The target is a PLAT domain-containing protein from Candidatus Omnitrophota.

Target sequence: MSLKNQFSVDVINCFLNTAEFAEVITYAPEGQAAKDINAIVVRGRLEPGSEDQGRGLQNQAEIYIANDATEGVTSVDKKDDRITLNDIEGTSREARIIEVLHNDEGAWHLLLGW

Starting antibody Fv, numbered sequentially along each chain: VH: EVQLVQSGAEVKKPGASVKVSCKASGYSFTGGIIYWVRQAPGQGLEWIGEIYFSSDRKNFNEKFKSRATLTVDTSTSTAYLELSSLRSEDTAVYYCARHEPRMYWGQGTLVTVSS VL: DIQMTQSPSSLSASVGDRVTITCKASQNINNYLAWFQQKPGKAPKGLIRSASTLYSGVPSRFSGSGSGTDFTLTISSLQPEDFATYYCQQQYSLPVTFGQGTKVEIK

In silico complex, binder last:
């Protein structure tokens, strides 16, 4: 069962502080020092009924990271920021930000691709 | 886990160049950031620059930018530092290190620059 | 460039002593500070990241604290294998910079 975009800010921040749900990723703004921050990484499941779900999505993931200067980031540059994380097979990948799915005072929700 | 194995020691004359290799190995390593750091005899650590293993993106300490070249060969999982126009003050142990939650360092490569 | 200043430059201590090493940044680096241990003739080894998070396999006698500009590495009960030089490193802005090191000698 995949995590849905319905998590509240308080729930997401709780999961980011829990070793069971969070993993460390590297967030790298262009020209700035890379940061190792906690993220919730969601891999895999497509919408029900999608006939293409396996082909185009193995190179994508969604993440939730804190909107916080210390535990996450306070700005996201969709064009130039890069993220290192493991793919579904455990291979380390350098990802680009495809889309900012949601942002608020507590969290960023990002769609990544590589 | 990831291991970083560096090329062997080098002895160079002033004005020459040196190329140090850093081979990354491990069962999941295809991305990440490789730092290059040096340590002159009896001195502290000095960051030279970094290279993104997959995308070839680079950042340099301005002190080295005109003389340092950072490259990667993804087919062999190997990063390279080339330092040109060597001077005696470039005598140091040169380290590669992986920037990841588990900071892994190579064993170091001694470069000696002497007449 | 962010300057990192360690104190003391060296110290001598006995096995079992509590050792405290400080690192001061020239500007705010939040918690983006790492500590490294280096034994003679060896590569540095990571101890702590993000000011206070121990790397896997690091003995619990090591701890880190601080944020902003003032940081501390503490060894709660010094062991013979802790004879080494310790470096702090900021990872907040480029260029990445290190403290000058603190040499810990065992009496």
């Amino acid at each position: 069962m995949s995590l849905k975009n319905q998590f509240s800010v308080d729930v997401i921040n709780c999961f980011l502080n829990t070793a069971e749900f969070a993993e460390v990723i590297t967030y790298a703004p262009e020209g700035q020092a890379a940061k190792d921050i906690n993220a919730i990484v969601v891999r895999g499941r497509l919408e029900p009924g999608s006939e293409d779900q396996g082909r185009g999505l193995q190179n994508q993931a969604e993440i939730y990271i804190a909107n916080d200067a210390t535990e996450g980031v306070t700005s996201v540059d969709k064009k130039d920021d890069r993220i290192t994380l493991n793919d579904i097979e455990g291979t380390s990948r350098e990802a680009r930000i495809i889309e900012v799915l949601h942002n608020d005072e507590g969290a960023w929700h990002l769609l990544l691709g590589w | 886990e990831v291991q970083l194995v560096q090329s062997g020691a080098e002895v160079k004359k002033p004005g020459a160049s040196v190329k140090v290799s850093c081979k990354a190995s491990g069962y999941s390593f295809t991305g990440g950031i490789i730092y290059w750091v040096r340590q002159a005899p009896g001195q502290g650590l000095e960051w030279i620059g970094e290279i993104y293993f997959s995308s070839d993106r680079k950042n340099f300490n301005e002190k080295f930018k005109s003389r340092a070249t950072l490259t990667v060969d993804t087919s062999t999982s190997t990063a390279y530092l080339e330092l040109s126009s060597l001077r005696s003050e470039d005598t140091a142990v040169y380290y590669c290190a992986r920037h990841e939650p588990r900071m892994y360092w190579g064993q170091g490569t001694l470069v000696t620059v002497s007449s | 460039d962010i300057q990192m200043t360690q104190s003391p430059s060296s110290l001598s201590a006995s096995v079992g002593d509590r050792v405290t090493i400080t690192c001061k940044a020239s500007q705010n680096i939040n918690n983006y500070l790492a500590w490294f241990q280096q034994k003679p003739g060896k590569a540095p080894k990571g101890l702590i990241r993000s000011a206070s998070t121990l790397y896997s396999g690091v003995p619990s006698r090591f701890s880190g604290s601080g944020s902003g500009t003032d940081f501390t590495l503490t060894i709660s009960s010094l062991q013979p294998e802790d004879f080494a030089t310790y470096y702090c490193q900021q990872q907040y802005s480029l260029p990445v910079t290190f403290g000058q090191g603190t040499k810990v000698e065992i009496k």

All structures and outcomes here were computed, not measured.

Trial 1 changed VH Glu100 to Ala and VL Asn31 to Lys, which strengthened predicted binding. In CDR-L1, Lys31 kept the packing on target Thr70 and added a salt bridge to Glu71. In CDR-H3, Ala100 removed a negative charge near target Asp36, possibly easing repulsion. VH Ser54 also came to rest against target Glu94. Either mutation could explain the gain, and both were carried forward as the running best.

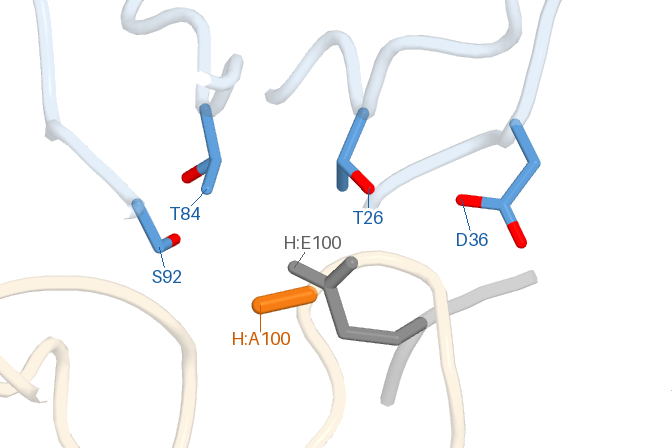
VH Glu100 to Ala beside target Thr26, Asp36, Thr84 and Ser92, with the old side chain gray, the new one orange and target residues blue. The close-ups each come from a single predicted structure, whose polar contacts are dashed; the description keeps to bonds found in a majority of the models.

After VH Gly32 to Arg and VH Ala100 to Gln in trial 2, the modelled hold was about as tight as that of the running best, which stayed. Arg32 in CDR-H1 hydrogen-bonded to target Ser92, while Gln100 only brushed Thr26 and Asp36. VH His99 lost its hydrogen bond to target Asp36, so gains and losses may have cancelled.

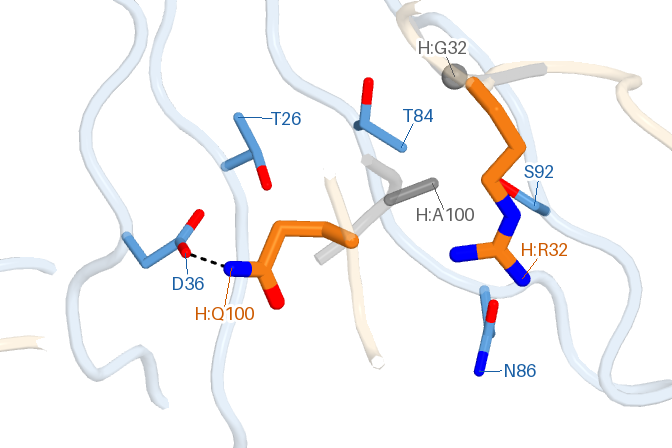
VH Ala100 to Gln and Gly32 to Arg near target Thr26, Asp36, Thr84 and Ser92.

Trial 3, with VL Lys31 to Tyr and VL Leu94 to Ser, was predicted to associate far less readily than the running best. The variant could not be placed reliably on the target. Tyrosine could not supply the salt bridge to target Glu71, and serine offered little of the nonpolar surface that Leu94, in CDR-L3, had laid against target Gly31, Gln32 and Ala33. Either loss may have mattered.

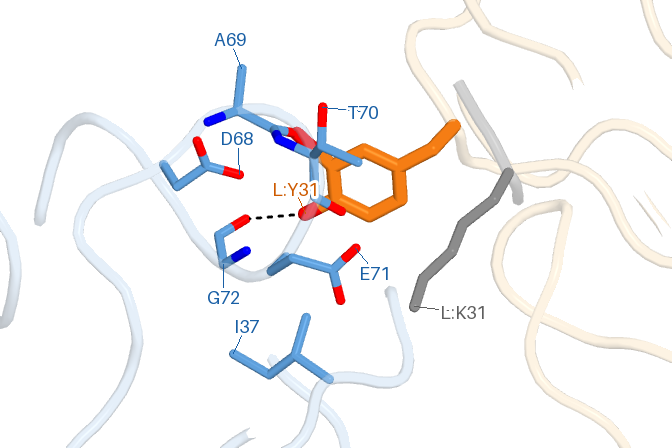
VL Lys31 to Tyr near target Ala69, Thr70 and Glu71.

Trial 4 altered VH Thr30 to His and VL Tyr32 to Ser. The predicted grip stayed about the same, and neither was kept. Ser32 gave up the tyrosine's packing on target Lys35 and hydrogen bond to the Thr70 backbone, and the VL Lys31 salt bridge disappeared. In possible compensation, His30 lay against target Thr91 and Arg93, and the CDR-H1 backbone made new hydrogen bonds to Ser92.

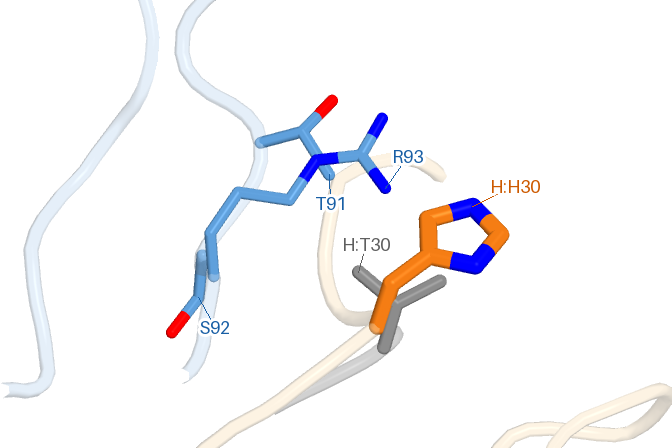
VH Thr30 to His beside target Thr91, Ser92 and Arg93.

With VH Ser55 to Tyr and VH Arg57 to Tyr, trial 5 was expected to bind far less tightly. No dependable complex emerged. In CDR-H2, Ser55 had hydrogen-bonded to target Glu94 through both backbone and side chain, while Arg57 had packed on Glu30 and bonded to the Asp80 backbone. Bulky rings probably suited this polar arrangement poorly, even though they removed a positive charge near target Arg82.

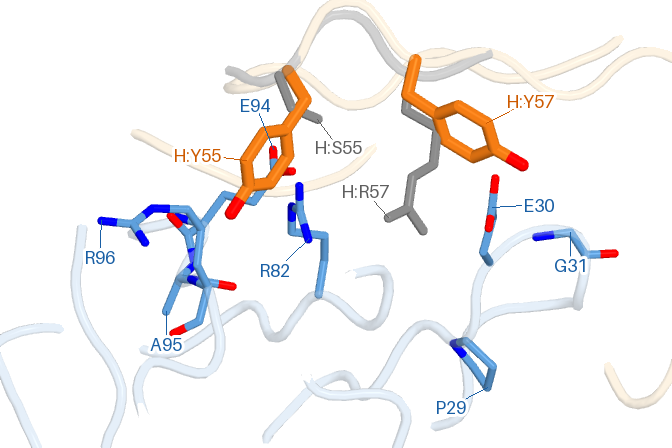
VH Arg57 to Tyr and Ser55 to Tyr, laid onto the earlier pose near target Glu30, Arg82 and Glu94.

In trial 6, VH Phe53 to Leu and VL Leu94 to Thr weakened predicted binding. VH position 53 only grazed target Glu94 with either residue. Thr94 still packed on target Ala33 but no longer on Gly31 or Gln32. Together with the earlier serine variant, this suggested that the target loop prefers a longer nonpolar side chain.

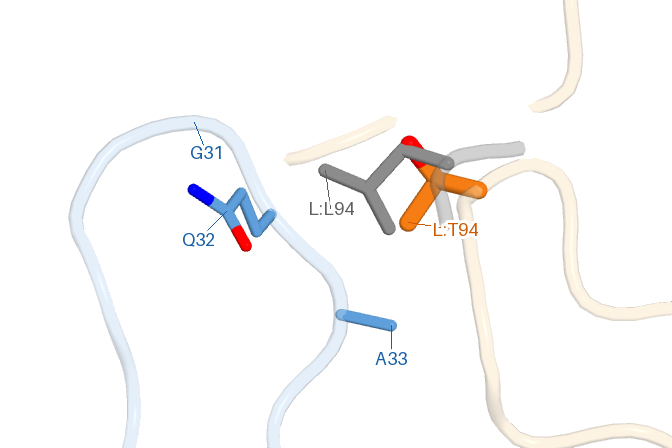
VL Leu94 to Thr beside target Gly31, Gln32 and Ala33.

After VH Ser28 to Gly and VH Gly31 to Phe in trial 7, the modelled hold was far looser than the running best's. Ser28 had made little contact, but Gly31 had formed a backbone-to-backbone hydrogen bond with target Ser92. Phe31 lost that bond and merely skimmed the strand, and VH Thr30 lost its own bond to Ser92. The ring may have prevented the close approach that glycine allowed.

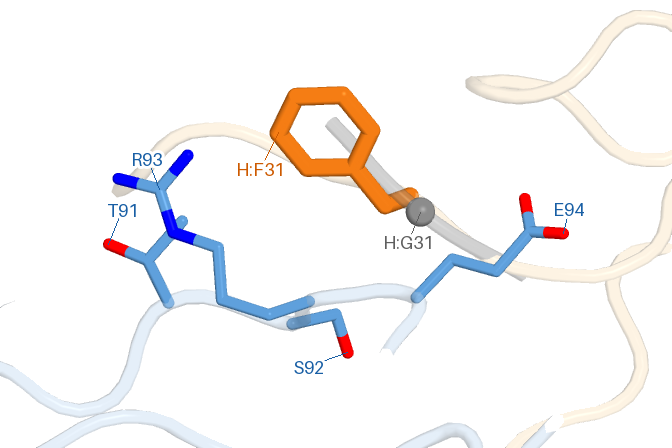
VH Gly31 to Phe beside target Thr91, Ser92, Arg93 and Glu94.

Trial 8, with VH Thr30 to Arg and VL Ser93 to Pro, was predicted to associate less readily. Arg30 made much the same contacts as the earlier histidine, but brought a positive charge beside target Arg93. Pro93, like the serine, hardly reached target Ala33, and neighboring VL Leu94 slipped off target Gly31. Charge repulsion or a stiffened CDR-L3 could have been responsible.

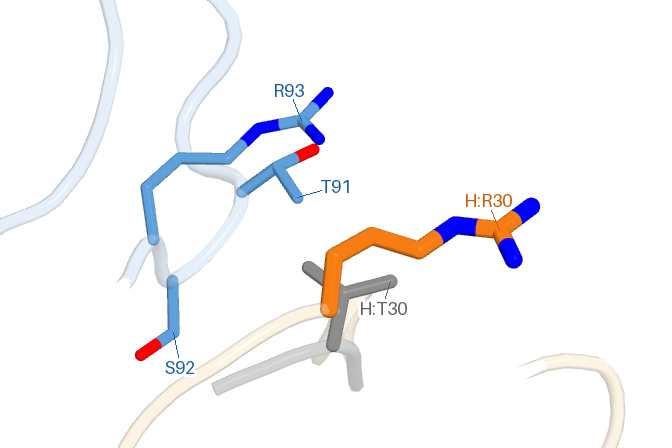
VH Thr30 to Arg beside target Thr91, Ser92 and Arg93.

Trial 9 altered VH Gly32 to Trp and VL Lys31 to Leu. The predicted grip loosened greatly. Leu31 kept the packing on target Thr70 but lost the salt bridge to Glu71. Trp32 gained almost no contact for its size, and the hydrogen bonds from VH Thr30 to target Ser92 and VH His99 to target Asp36 vanished. The rigid ring may have shifted the heavy-chain loops.

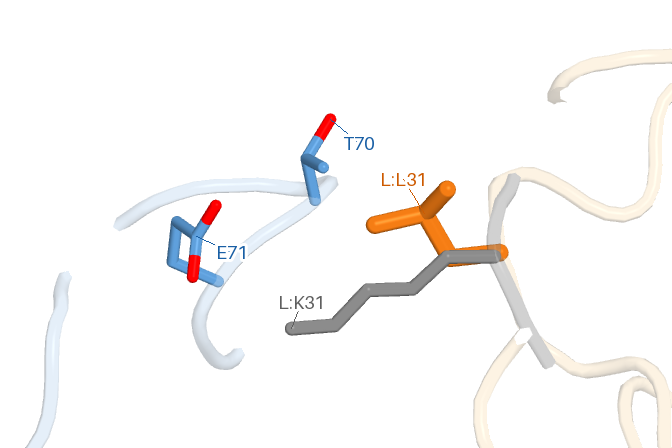
VL Lys31 to Leu beside target Thr70 and Glu71.

With VH Ser55 to Asn and VL Tyr32 to Glu, trial 10 was expected to bind far less tightly. Its position on the target was unresolved. Asparagine may not have reproduced serine's short reach to target Glu94. Glutamate replaced the ring on target Lys35 with a negative charge, perhaps unwelcome with Asp36 and Glu71 nearby. Since serine had been tolerated at VL position 32, losing the ring alone seemed an insufficient explanation.

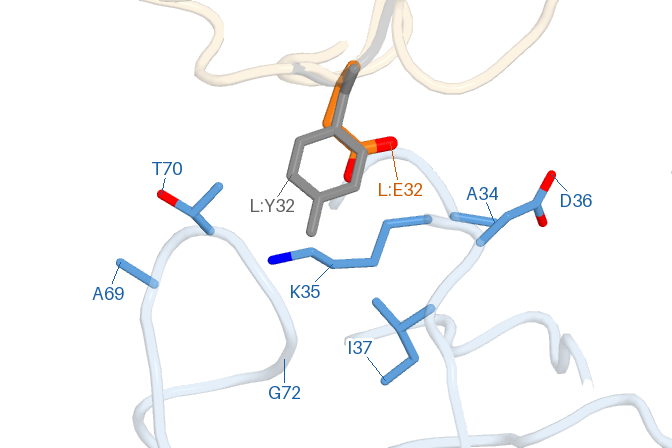
VL Tyr32 to Glu, laid onto the earlier pose near target Lys35, Asp36 and Thr70.

In trial 11, VH Tyr52 to Leu and VH Ser54 to Ile strengthened predicted binding. Leu52 traded packing on target Ala28 for Arg82 and stayed against Glu94. Ile54 also packed on Glu94 and added a hydrogen bond from its backbone, while VH Arg57 gained one to the target Pro29 backbone. The aliphatic pair plausibly fitted the carbon stems of these charged residues and helped seat CDR-H2. Both mutations entered the running best.

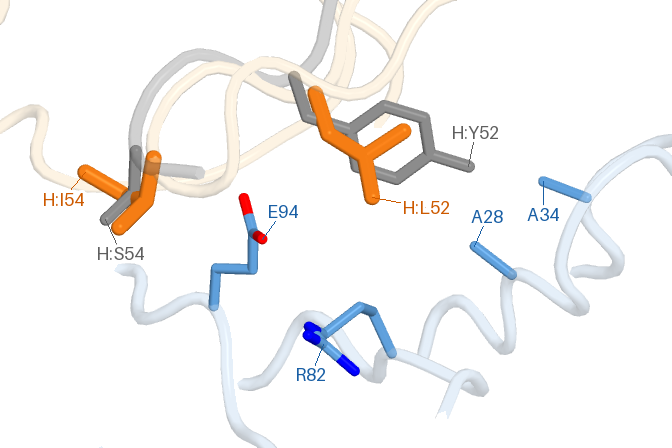
VH Tyr52 to Leu and Ser54 to Ile beside target Ala28, Arg82 and Glu94.

After VH Ser55 to Gly and VL Ser50 to Glu in trial 12, the modelled hold was far looser than the new running best's. No trustworthy binding mode was found. Glycine removed the hydroxyl that had bonded to target Glu94. In CDR-L2, glutamate put a negative charge where serine had lightly touched target Asp36, inviting repulsion.

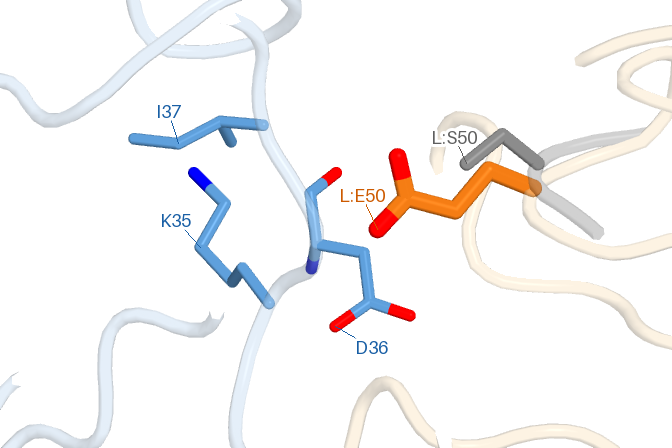
VL Ser50 to Glu, laid onto the earlier pose near target Lys35, Asp36 and Ile37.

Trial 13, with VH Asn59 to Leu and VH His99 to Gln, was predicted to associate far less readily. The placement was again uncertain. Asn59 had only brushed target Gly31 and Gln32, whereas His99 had packed on and hydrogen-bonded to Asp36. Glutamine can also donate hydrogen bonds, so the shape of the histidine ring may have mattered.

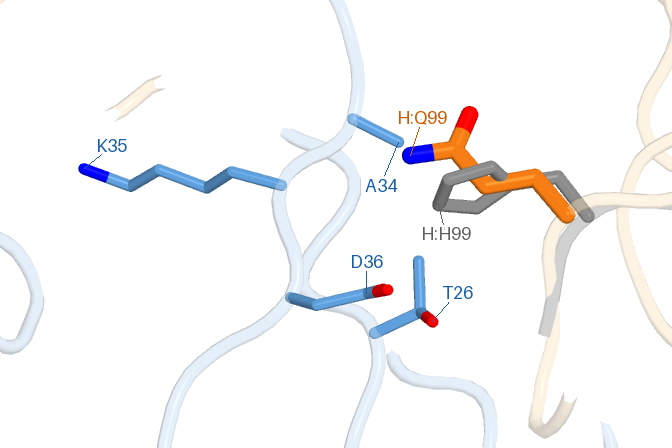
VH His99 to Gln near target Thr26, Lys35 and Asp36.

Trial 14 altered VH Ser28 to Arg and VH His99 to Glu. The predicted grip loosened greatly, with no reliable bound arrangement. Ser28 had no consistent contact to lose, although arginine added bulk. The likelier cause was Glu99, which replaced a hydrogen-bond donor to target Asp36 with a like charge.

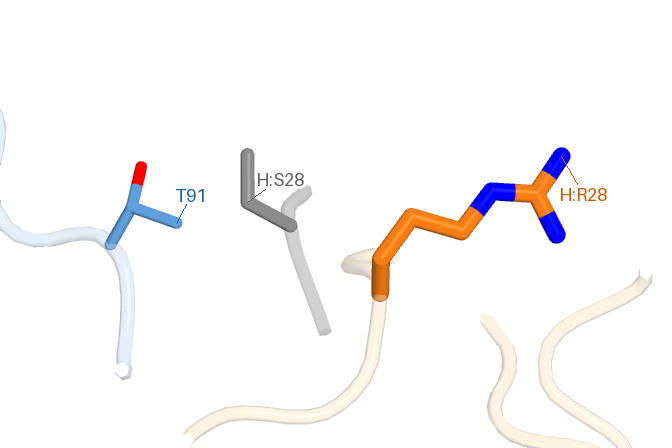
VH Ser28 to Arg, laid onto the earlier pose near target Thr91.

With VH Gly32 to Tyr and VL Arg49 to Ile, trial 15 was expected to bind far less tightly. The model settled on no convincing complex. Gly32 had sat lightly against target Thr84, Ser92 and Glu94, where a rigid ring may fit worse than flexible arginine had. Isoleucine may also have been too short to reach target Val24, on which the framework residue Arg49 had packed.

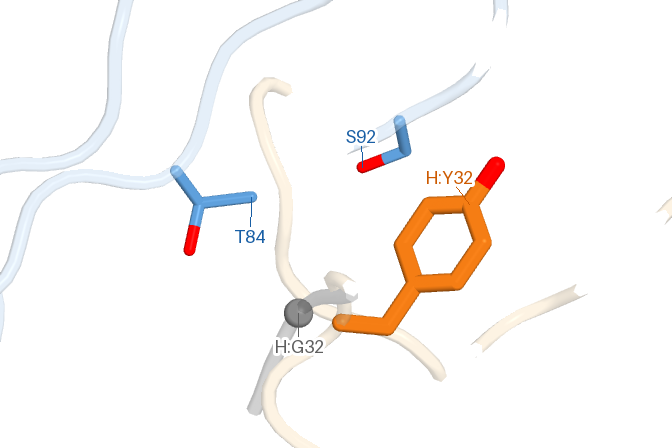
VH Gly32 to Tyr near target Thr84 and Ser92.

In trial 16, VL Tyr32 to Trp and VL Tyr92 to Asn strengthened predicted binding. Trp32 kept the packing on target Lys35 but gave up the tyrosine's hydrogen bonds to Lys35 and the Thr70 backbone. Asn92, in CDR-L3, only grazed target Ala33 and Lys35. The contacts did not readily explain the gain, though the broader ring may have covered the lysine better. Both mutations were kept.

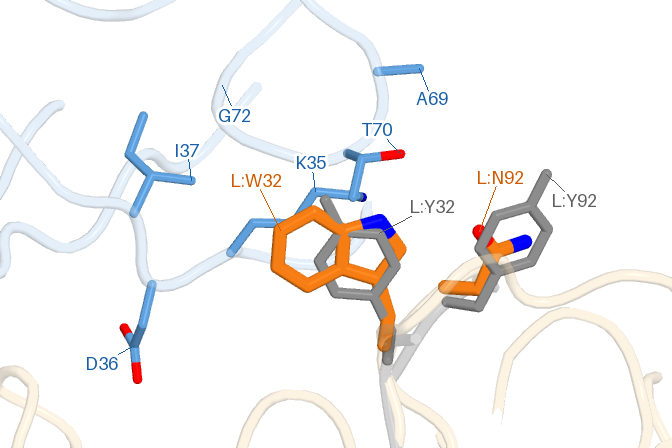
VL Tyr32 to Trp and Tyr92 to Asn near target Lys35, Asp36, Ala69 and Thr70.

That design was the best overall, with a confidently modelled interface and far stronger predicted binding than the start. It carried VH Leu52, Ile54 and Ala100 with VL Lys31, Trp32 and Asn92.

Final sequence: VH: EVQLVQSGAEVKKPGASVKVSCKASGYSFTGGIIYWVRQAPGQGLEWIGEILFISDRKNFNEKFKSRATLTVDTSTSTAYLELSSLRSEDTAVYYCARHAPRMYWGQGTLVTVSS VL: DIQMTQSPSSLSASVGDRVTITCKASQNINKWLAWFQQKPGKAPKGLIRSASTLYSGVPSRFSGSGSGTDFTLTISSLQPEDFATYYCQQQNSLPVTFGQGTKVEIK

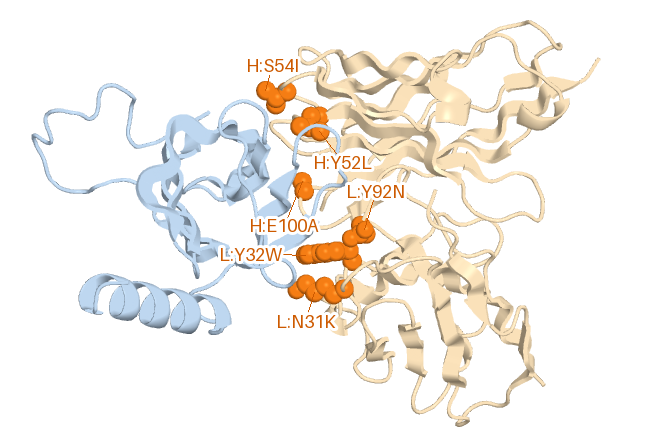
The final complex, with the target pale blue, the binder pale orange and side chains that differ from the start as orange spheres.

Because mutations came in pairs, preferences at single positions remained inferences. On VH, the predictions favored aliphatic residues at 52 and 54 against target Glu94, with the small hydroxyl of Ser55 bonding to it. They also favored retaining Arg57 for target backbone hydrogen bonds, His99 facing target Asp36, and a compact Thr30, Gly31 and Gly32 beside target Ser92. On VL, they favored a positive charge at 31 for target Glu71, a large aromatic at 32 on target Lys35, and long side chains in Arg49 on target Val24 and Leu94 on target Gln32 and Ala33. They argued against aromatic rings at VH 31 and 32, acidic residues near target Asp36, shortening VL Leu94, and replacing VH Ser55, VH His99 or VL Lys31.